# Substitutions in a minibinder against an acyl-CoA thioester hydrolase

The target was an acyl-CoA thioester hydrolase from Pseudomonadota.

Target sequence: MPQAPNWDRPAPFTMDFSVNSSHIDGIGHVNNAVYVDWCQQAGWSHSLALDLNLEDYRRLDAAMVIRRADYDYILSAYVGQECVMGTWLTASDGKLIMERQFQLQRKIDGKTLLRATWQLVSVRMSNGKPRRMPPEFIHRYGQAVVSTPQQF

Starting binder sequence: SFRRRLAVYQSIAASADAEDKADLLEIAEEVMREEGADLSPEDREMLENFIRELREALEAAAQ

All structures and effects on binding were computed from predictions of the interface, and none was measured.

## The interhelical loop and its flanking helices

With Ile12Lys and Asp17Lys included, the binder was predicted to fall far short of the starting design, which remained the template for further variants. Ile12, in helix 1, had packed against target Arg67, Val121 and Pro130, and Asp17, in the loop, had formed a salt bridge with target Lys129. The variant could not be placed reliably. Charge on a nonpolar patch and repulsion from Lys129 were both plausible causes.

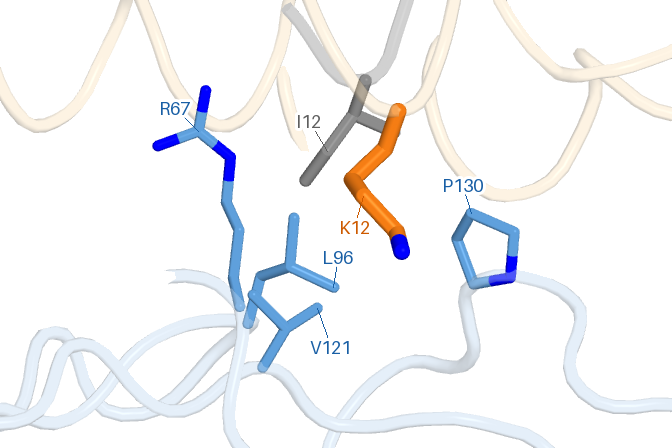
Ile12Lys beside target Arg67, Leu96, Val121 and Pro130, with the old side chain in gray, the new one in orange and target residues in blue. Here and below, any dashes link polar atoms that lie close in one sampled model; a bond that most other predictions lack is treated as absent in the text.

Taken alone, the Glu30Trp variant was predicted to bind more tightly than the template. In helix 2, a salt bridge to target Arg132 gave way to packing against target Lys95 and Arg132, while binder Arg5 gained a salt bridge to target Asp93. Lysine and arginine have long aliphatic stems, which probably offered a good surface for the broad indole ring. This variant became the template.

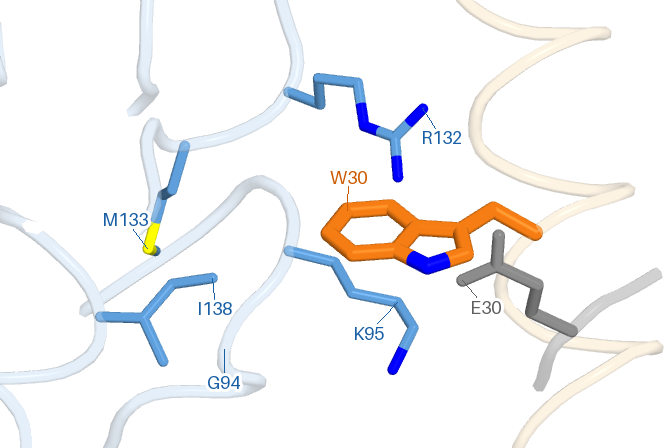
Glu30Trp among target Gly94, Lys95, Arg132, Met133 and Ile138.

## Acidic residues of helix 2

For Glu35Asn, the computed change in binding was a large decrease. Glu35 had formed a salt bridge with target Lys95, and the shorter, neutral amide left the binder without a dependable pose. Polarity alone apparently could not replace the carboxylate.

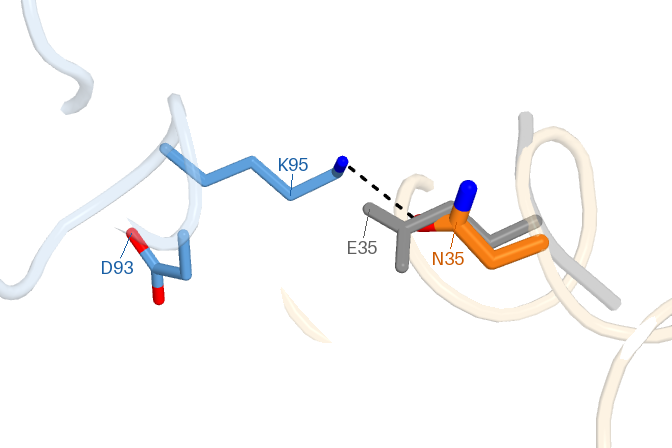
Glu35Asn near target Asp93 and Lys95.

The expected consequence of Glu19Arg was essentially preserved binding. Glu19 had packed against target Lys129 and formed a salt bridge with it, whereas arginine made no lasting contact. The pairing seemed dispensable, perhaps because binder Asp17 and Asp20 also lay near that lysine. The template was unchanged.

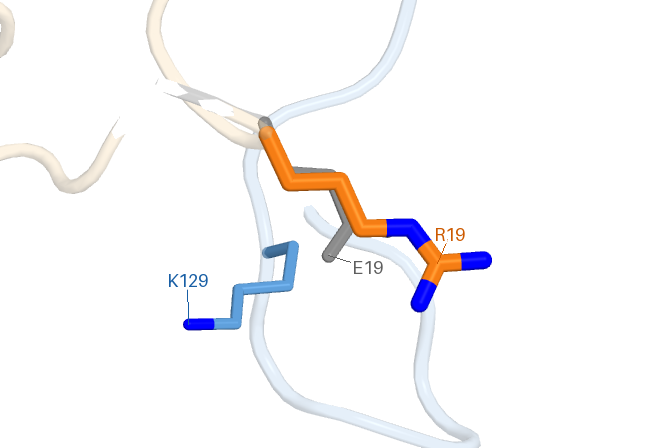
Glu19Arg near target Lys129.

As long as it carried Glu35Ala, the binder was expected to underperform the template by a wide margin. Alanine could not form the salt bridge to target Lys95, and no credible pose emerged. Because alanine is small and favors helices, the missing charge was a likelier cause than crowding or helix disruption.

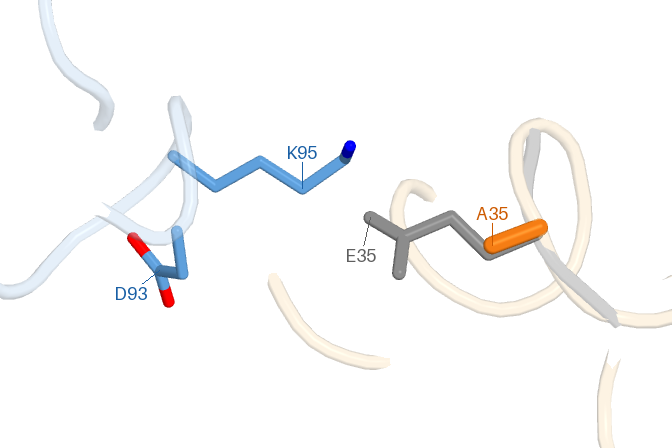
Glu35Ala, superimposed on the earlier design's pose, near target Asp93 and Lys95.

Taken together, Asp20Trp and Glu35Tyr gave a variant predicted to bind far less tightly. Asp20 had paired with target Lys129 and packed against target Pro130, while Glu35 had paired with target Lys95. With these acids replaced by aromatic rings, the binding mode became uncertain. Losing Glu35 could have sufficed, so the effect of Trp20 remained unknown.

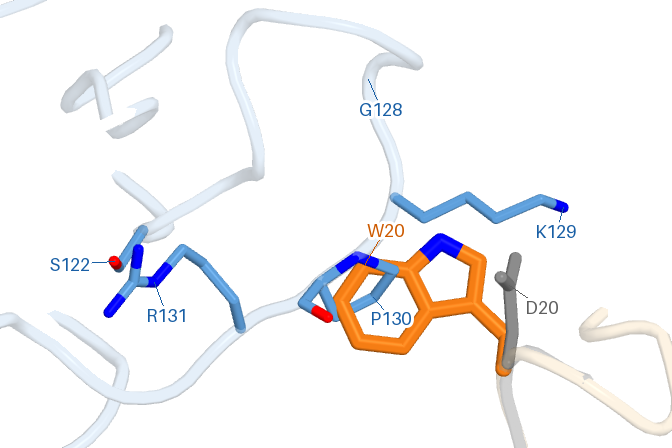
Asp20Trp, superimposed on the earlier design's pose, near target Ser122, Gly128, Lys129, Pro130 and Arg131.

## Contacts along both helices

Ile27Val produced a decrease in modelled binding. Ile27, midway along helix 2, had packed against target Leu96, Arg131 and Arg132. Valine still reached Leu96 and Arg132 but not Arg131, suggesting that the extra carbon of isoleucine helped fill this site.

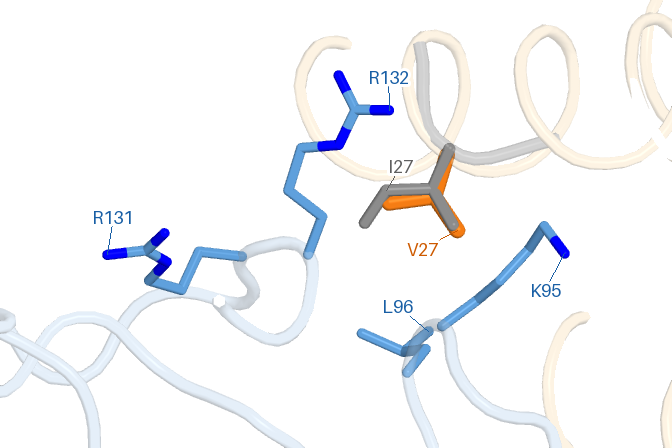
Ile27Val among target Lys95, Leu96, Arg131 and Arg132.

Ser11Asn left predicted binding about the same and was not carried forward. Ser11, in helix 1, had been hydrogen-bonded to target Arg67. Asparagine kept that interaction and added a backbone hydrogen bond with the same residue, to no evident benefit. Either small polar side chain appeared adequate.

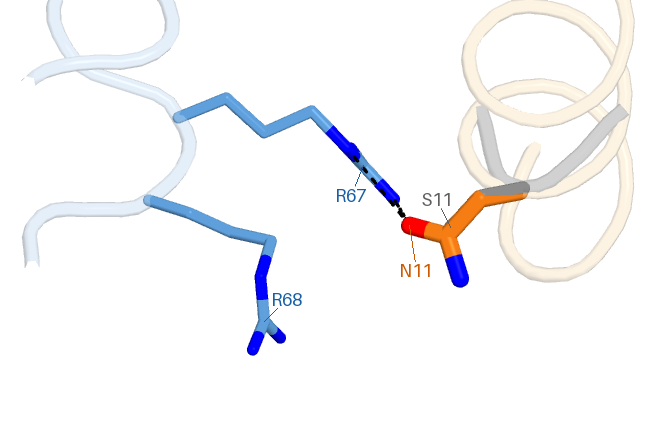
Ser11Asn beside target Arg67 and Arg68.

With Glu26Ser and Glu35Leu in place, the binder was predicted to trail the template badly. Glu26 had only grazed target Arg132, whereas Glu35 had supplied the salt bridge to target Lys95. No reliable pose was found. The result resembled the earlier losses of Glu35, although a contribution from Ser26 could not be excluded.

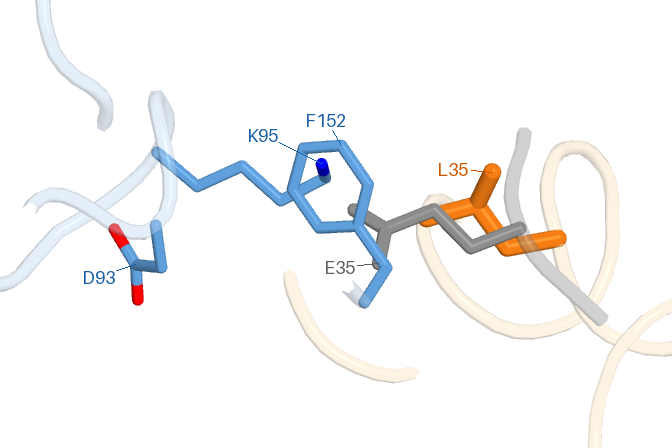
Glu35Leu near target Asp93, Lys95 and Phe152.

The variant combining Ile12Gln and Ile27Met was expected to bind much less tightly than the template. Ile12 had rested on target Arg67 and Val121, and Ile27 on target Leu96, Arg131 and Arg132; without them the binder had no well-defined position. Polar glutamine or flexible methionine may have packed less well than a branched hydrocarbon, but their effects were not separated.

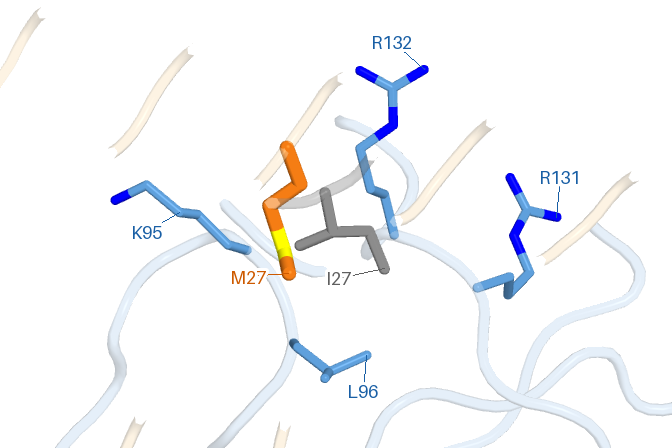
Ile27Met among target Lys95, Leu96, Arg131 and Arg132.

## Helix 2 and the basic target loop

For Asp23Glu, the computed change in binding was an increase. Asp23 had formed a salt bridge with target Arg124. Glutamate instead packed against target Arg131, formed a salt bridge with target Arg132 and hydrogen-bonded to the Arg132 backbone. The added methylene presumably let the same charge reach further along this basic loop. Although binder Ile27 lost its contact with Arg131, the variant became the template.

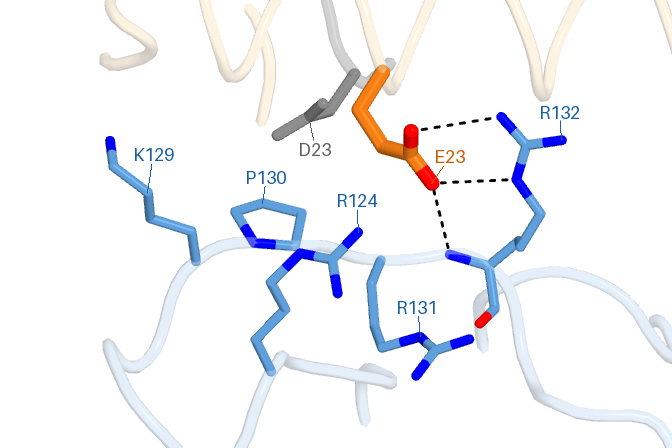
Asp23Glu among target Arg124, Lys129, Pro130, Arg131 and Arg132.

The predicted consequence of Asp20Gly with Glu26Asp was strengthened binding. Gly20 gave up the salt bridge to target Lys129 and only brushed it and Pro130, while Asp26 turned a marginal contact with target Arg132 into a salt bridge. Binder Glu23 moved from target Arg131 and Arg132 to pair with Arg124, binder Leu24 gained packing on target Pro130, and binder Glu19 gained a hydrogen bond to target Asn127. The helix may have settled more favorably against the loop, but neither substitution could be credited alone. Both entered the template.

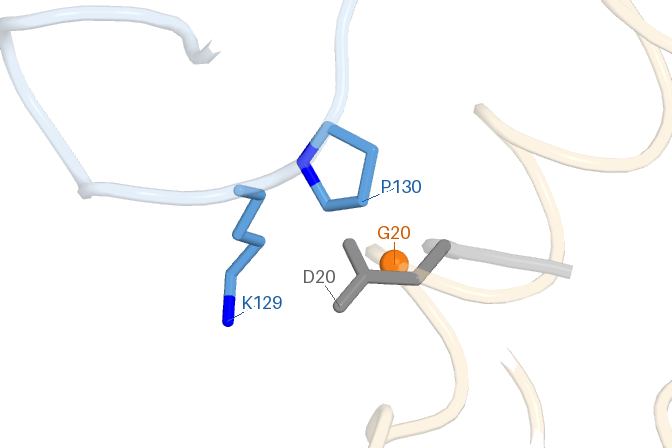
Asp20Gly beside target Lys129 and Pro130.

Carrying Gly20Ser and Ile27Tyr, the binder was expected to perform far below the template. Gly20 had lain lightly against target Lys129 and Pro130, and Ile27 had packed against target Leu96, Arg131 and Arg132. The variant yielded no trustworthy pose. Tyrosine may have been too bulky for the isoleucine site, though serine might also have contributed.

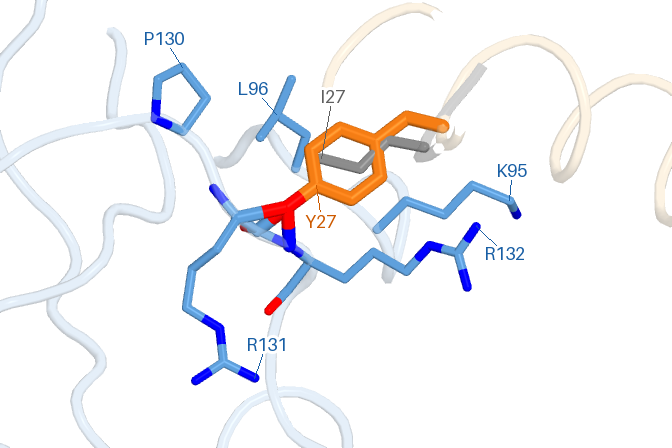
Ile27Tyr among target Lys95, Leu96, Pro130, Arg131 and Arg132.

On its own, the reversion Trp30Glu was predicted to bind far less tightly. Glutamate restored the salt bridge to target Arg132 and still touched target Lys95, but no longer packed against Arg132. In helix 1, Arg5 lost its salt bridge to target Asp93 and Val8 its packing on target Gln119. The indole thus seemed to help seat the whole binder in a way that an ion pair did not.

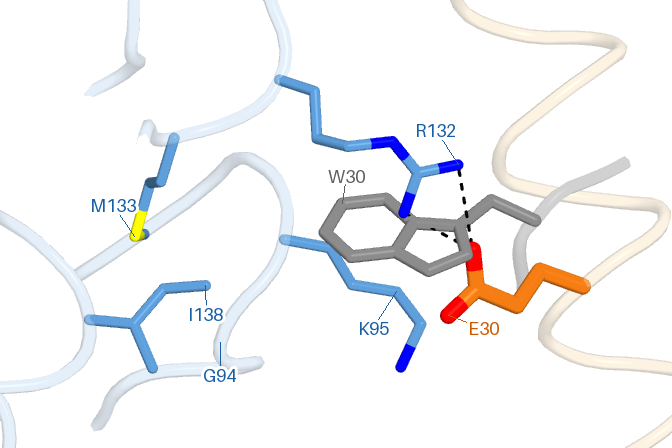
Trp30Glu among target Gly94, Lys95, Arg132, Met133 and Ile138.

## The surface around target Asp93 to Ile97

Arg5Thr brought a decrease in computed binding. Arg5 had packed against target Asp93, Ile97 and Phe152 and formed a salt bridge with Asp93, despite lying near the like charge of target Lys95. Threonine retained only the packing on Asp93. The reach and charge of arginine apparently outweighed that repulsion.

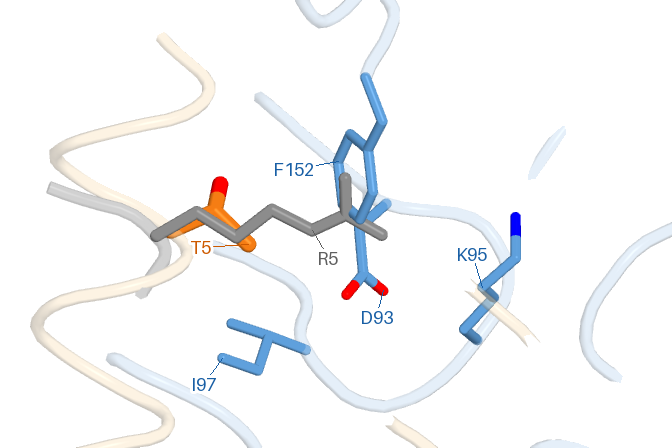
Arg5Thr among target Asp93, Lys95, Ile97 and Phe152.

The modelled consequence of Arg5Gln with Trp30Asp was weakened binding. Gln5 packed against target Asp93 and Ile97 but lacked the salt bridge and the contact with target Phe152. Asp30 paired with target Arg132 in place of the indole's packing on Lys95 and Arg132. Either change could have been responsible, and the contacts did not explain why the loss was smaller than with Trp30Glu alone.

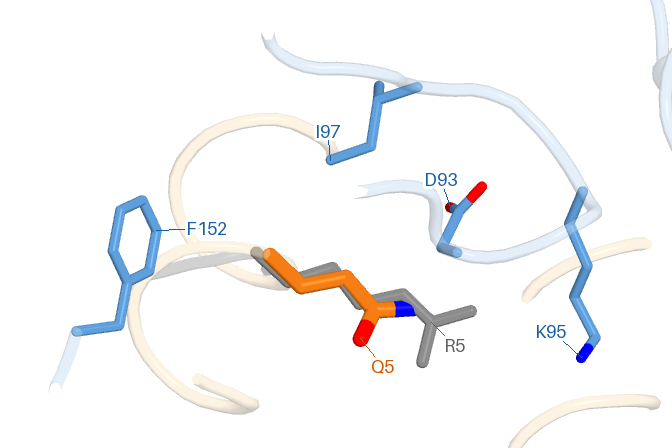
Arg5Gln among target Asp93, Lys95, Ile97 and Phe152.

With Tyr9Asn and Ser11Ala included, the binder was predicted to underperform the template severely. Tyr9 had packed against target Leu96 and Ile97 and hydrogen-bonded to target Asp93, whereas asparagine scarcely reached the nonpolar pair. Ala11 lost the hydrogen bonding to target Arg67. Helix 1 probably lost its grip, though the share of each substitution was unresolved.

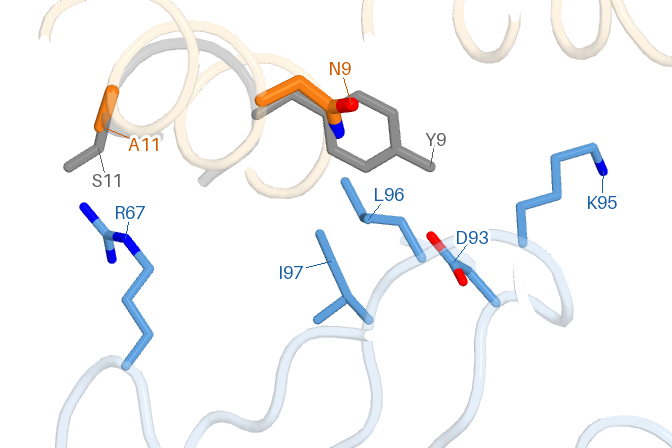
Tyr9Asn and Ser11Ala with target Arg67, Asp93, Lys95, Leu96 and Ile97.

Taken alone, the Glu35Met variant was expected to bind much less tightly. The binder could still be placed, but methionine made no persistent contact where glutamate had paired with target Lys95. Since methionine is similar in length, this again pointed to a need for negative charge.

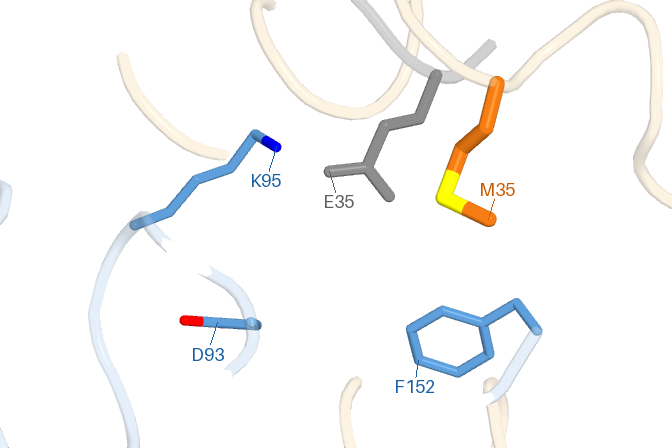
Glu35Met near target Asp93, Lys95 and Phe152.

For Leu24Phe, the predicted change in binding was a decrease. Leu24, in helix 2, had packed against target Pro130, and phenylalanine touched target Leu96 as well. The added contact did not account for the loss; the rigid ring may have fitted the space poorly.

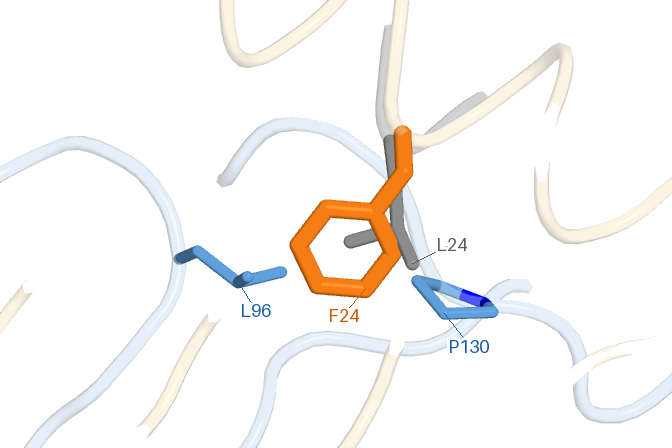
Leu24Phe beside target Leu96 and Pro130.

## The interface as a whole

The best design carried Asp20Gly, Asp23Glu, Glu26Asp and Glu30Trp. Its interface was modelled with confidence, and it was predicted to bind far better than the starting design.

Final binder sequence: SFRRRLAVYQSIAASADAEGKAELLDIAEWVMREEGADLSPEDREMLENFIRELREALEAAAQ

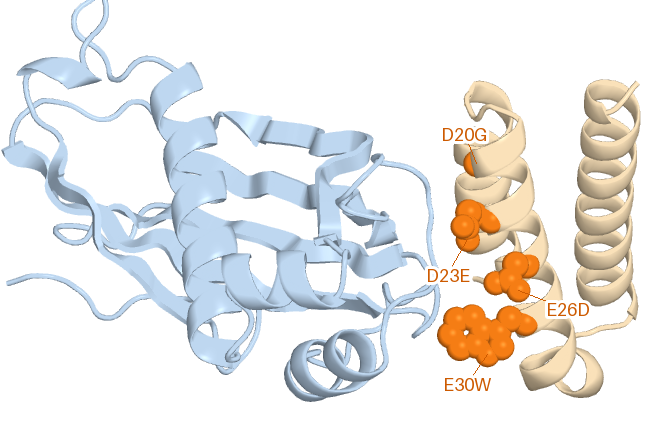
The final complex, with the target in pale blue, the binder in pale orange and side chains that differ from the start as orange spheres.

The predictions favored a binder that packed closely against this largely basic surface and placed acids at selected points. In helix 2, the clearest preferences were Glu35 opposite target Lys95 and Trp30 lying against target Lys95 and Arg132. Medium-sized aliphatic residues suited the space between the target loops, with Ile27 on target Leu96 and Leu24 on target Pro130. Glutamate was preferred to aspartate at binder position 23, and Gly20 with Asp26 was favored as a pair.

In helix 1, the predictions favored the long, positive Arg5 opposite target Asp93. Evidence from combined substitutions also supported an aromatic Tyr9 over target Leu96 and Ile97, a nonpolar Ile12 on target Val121, and a small hydrogen-bonding residue at position 11 facing target Arg67, where serine and asparagine performed alike.

The changes to avoid, according to the predictions, were neutralizing binder position 35, replacing Trp30 with an acid, shortening Arg5 or Ile27, and enlarging Leu24 to phenylalanine. Salt bridges differed widely in predicted value: that of Glu19 was dispensable, whereas every variant lacking Glu35 fared far worse.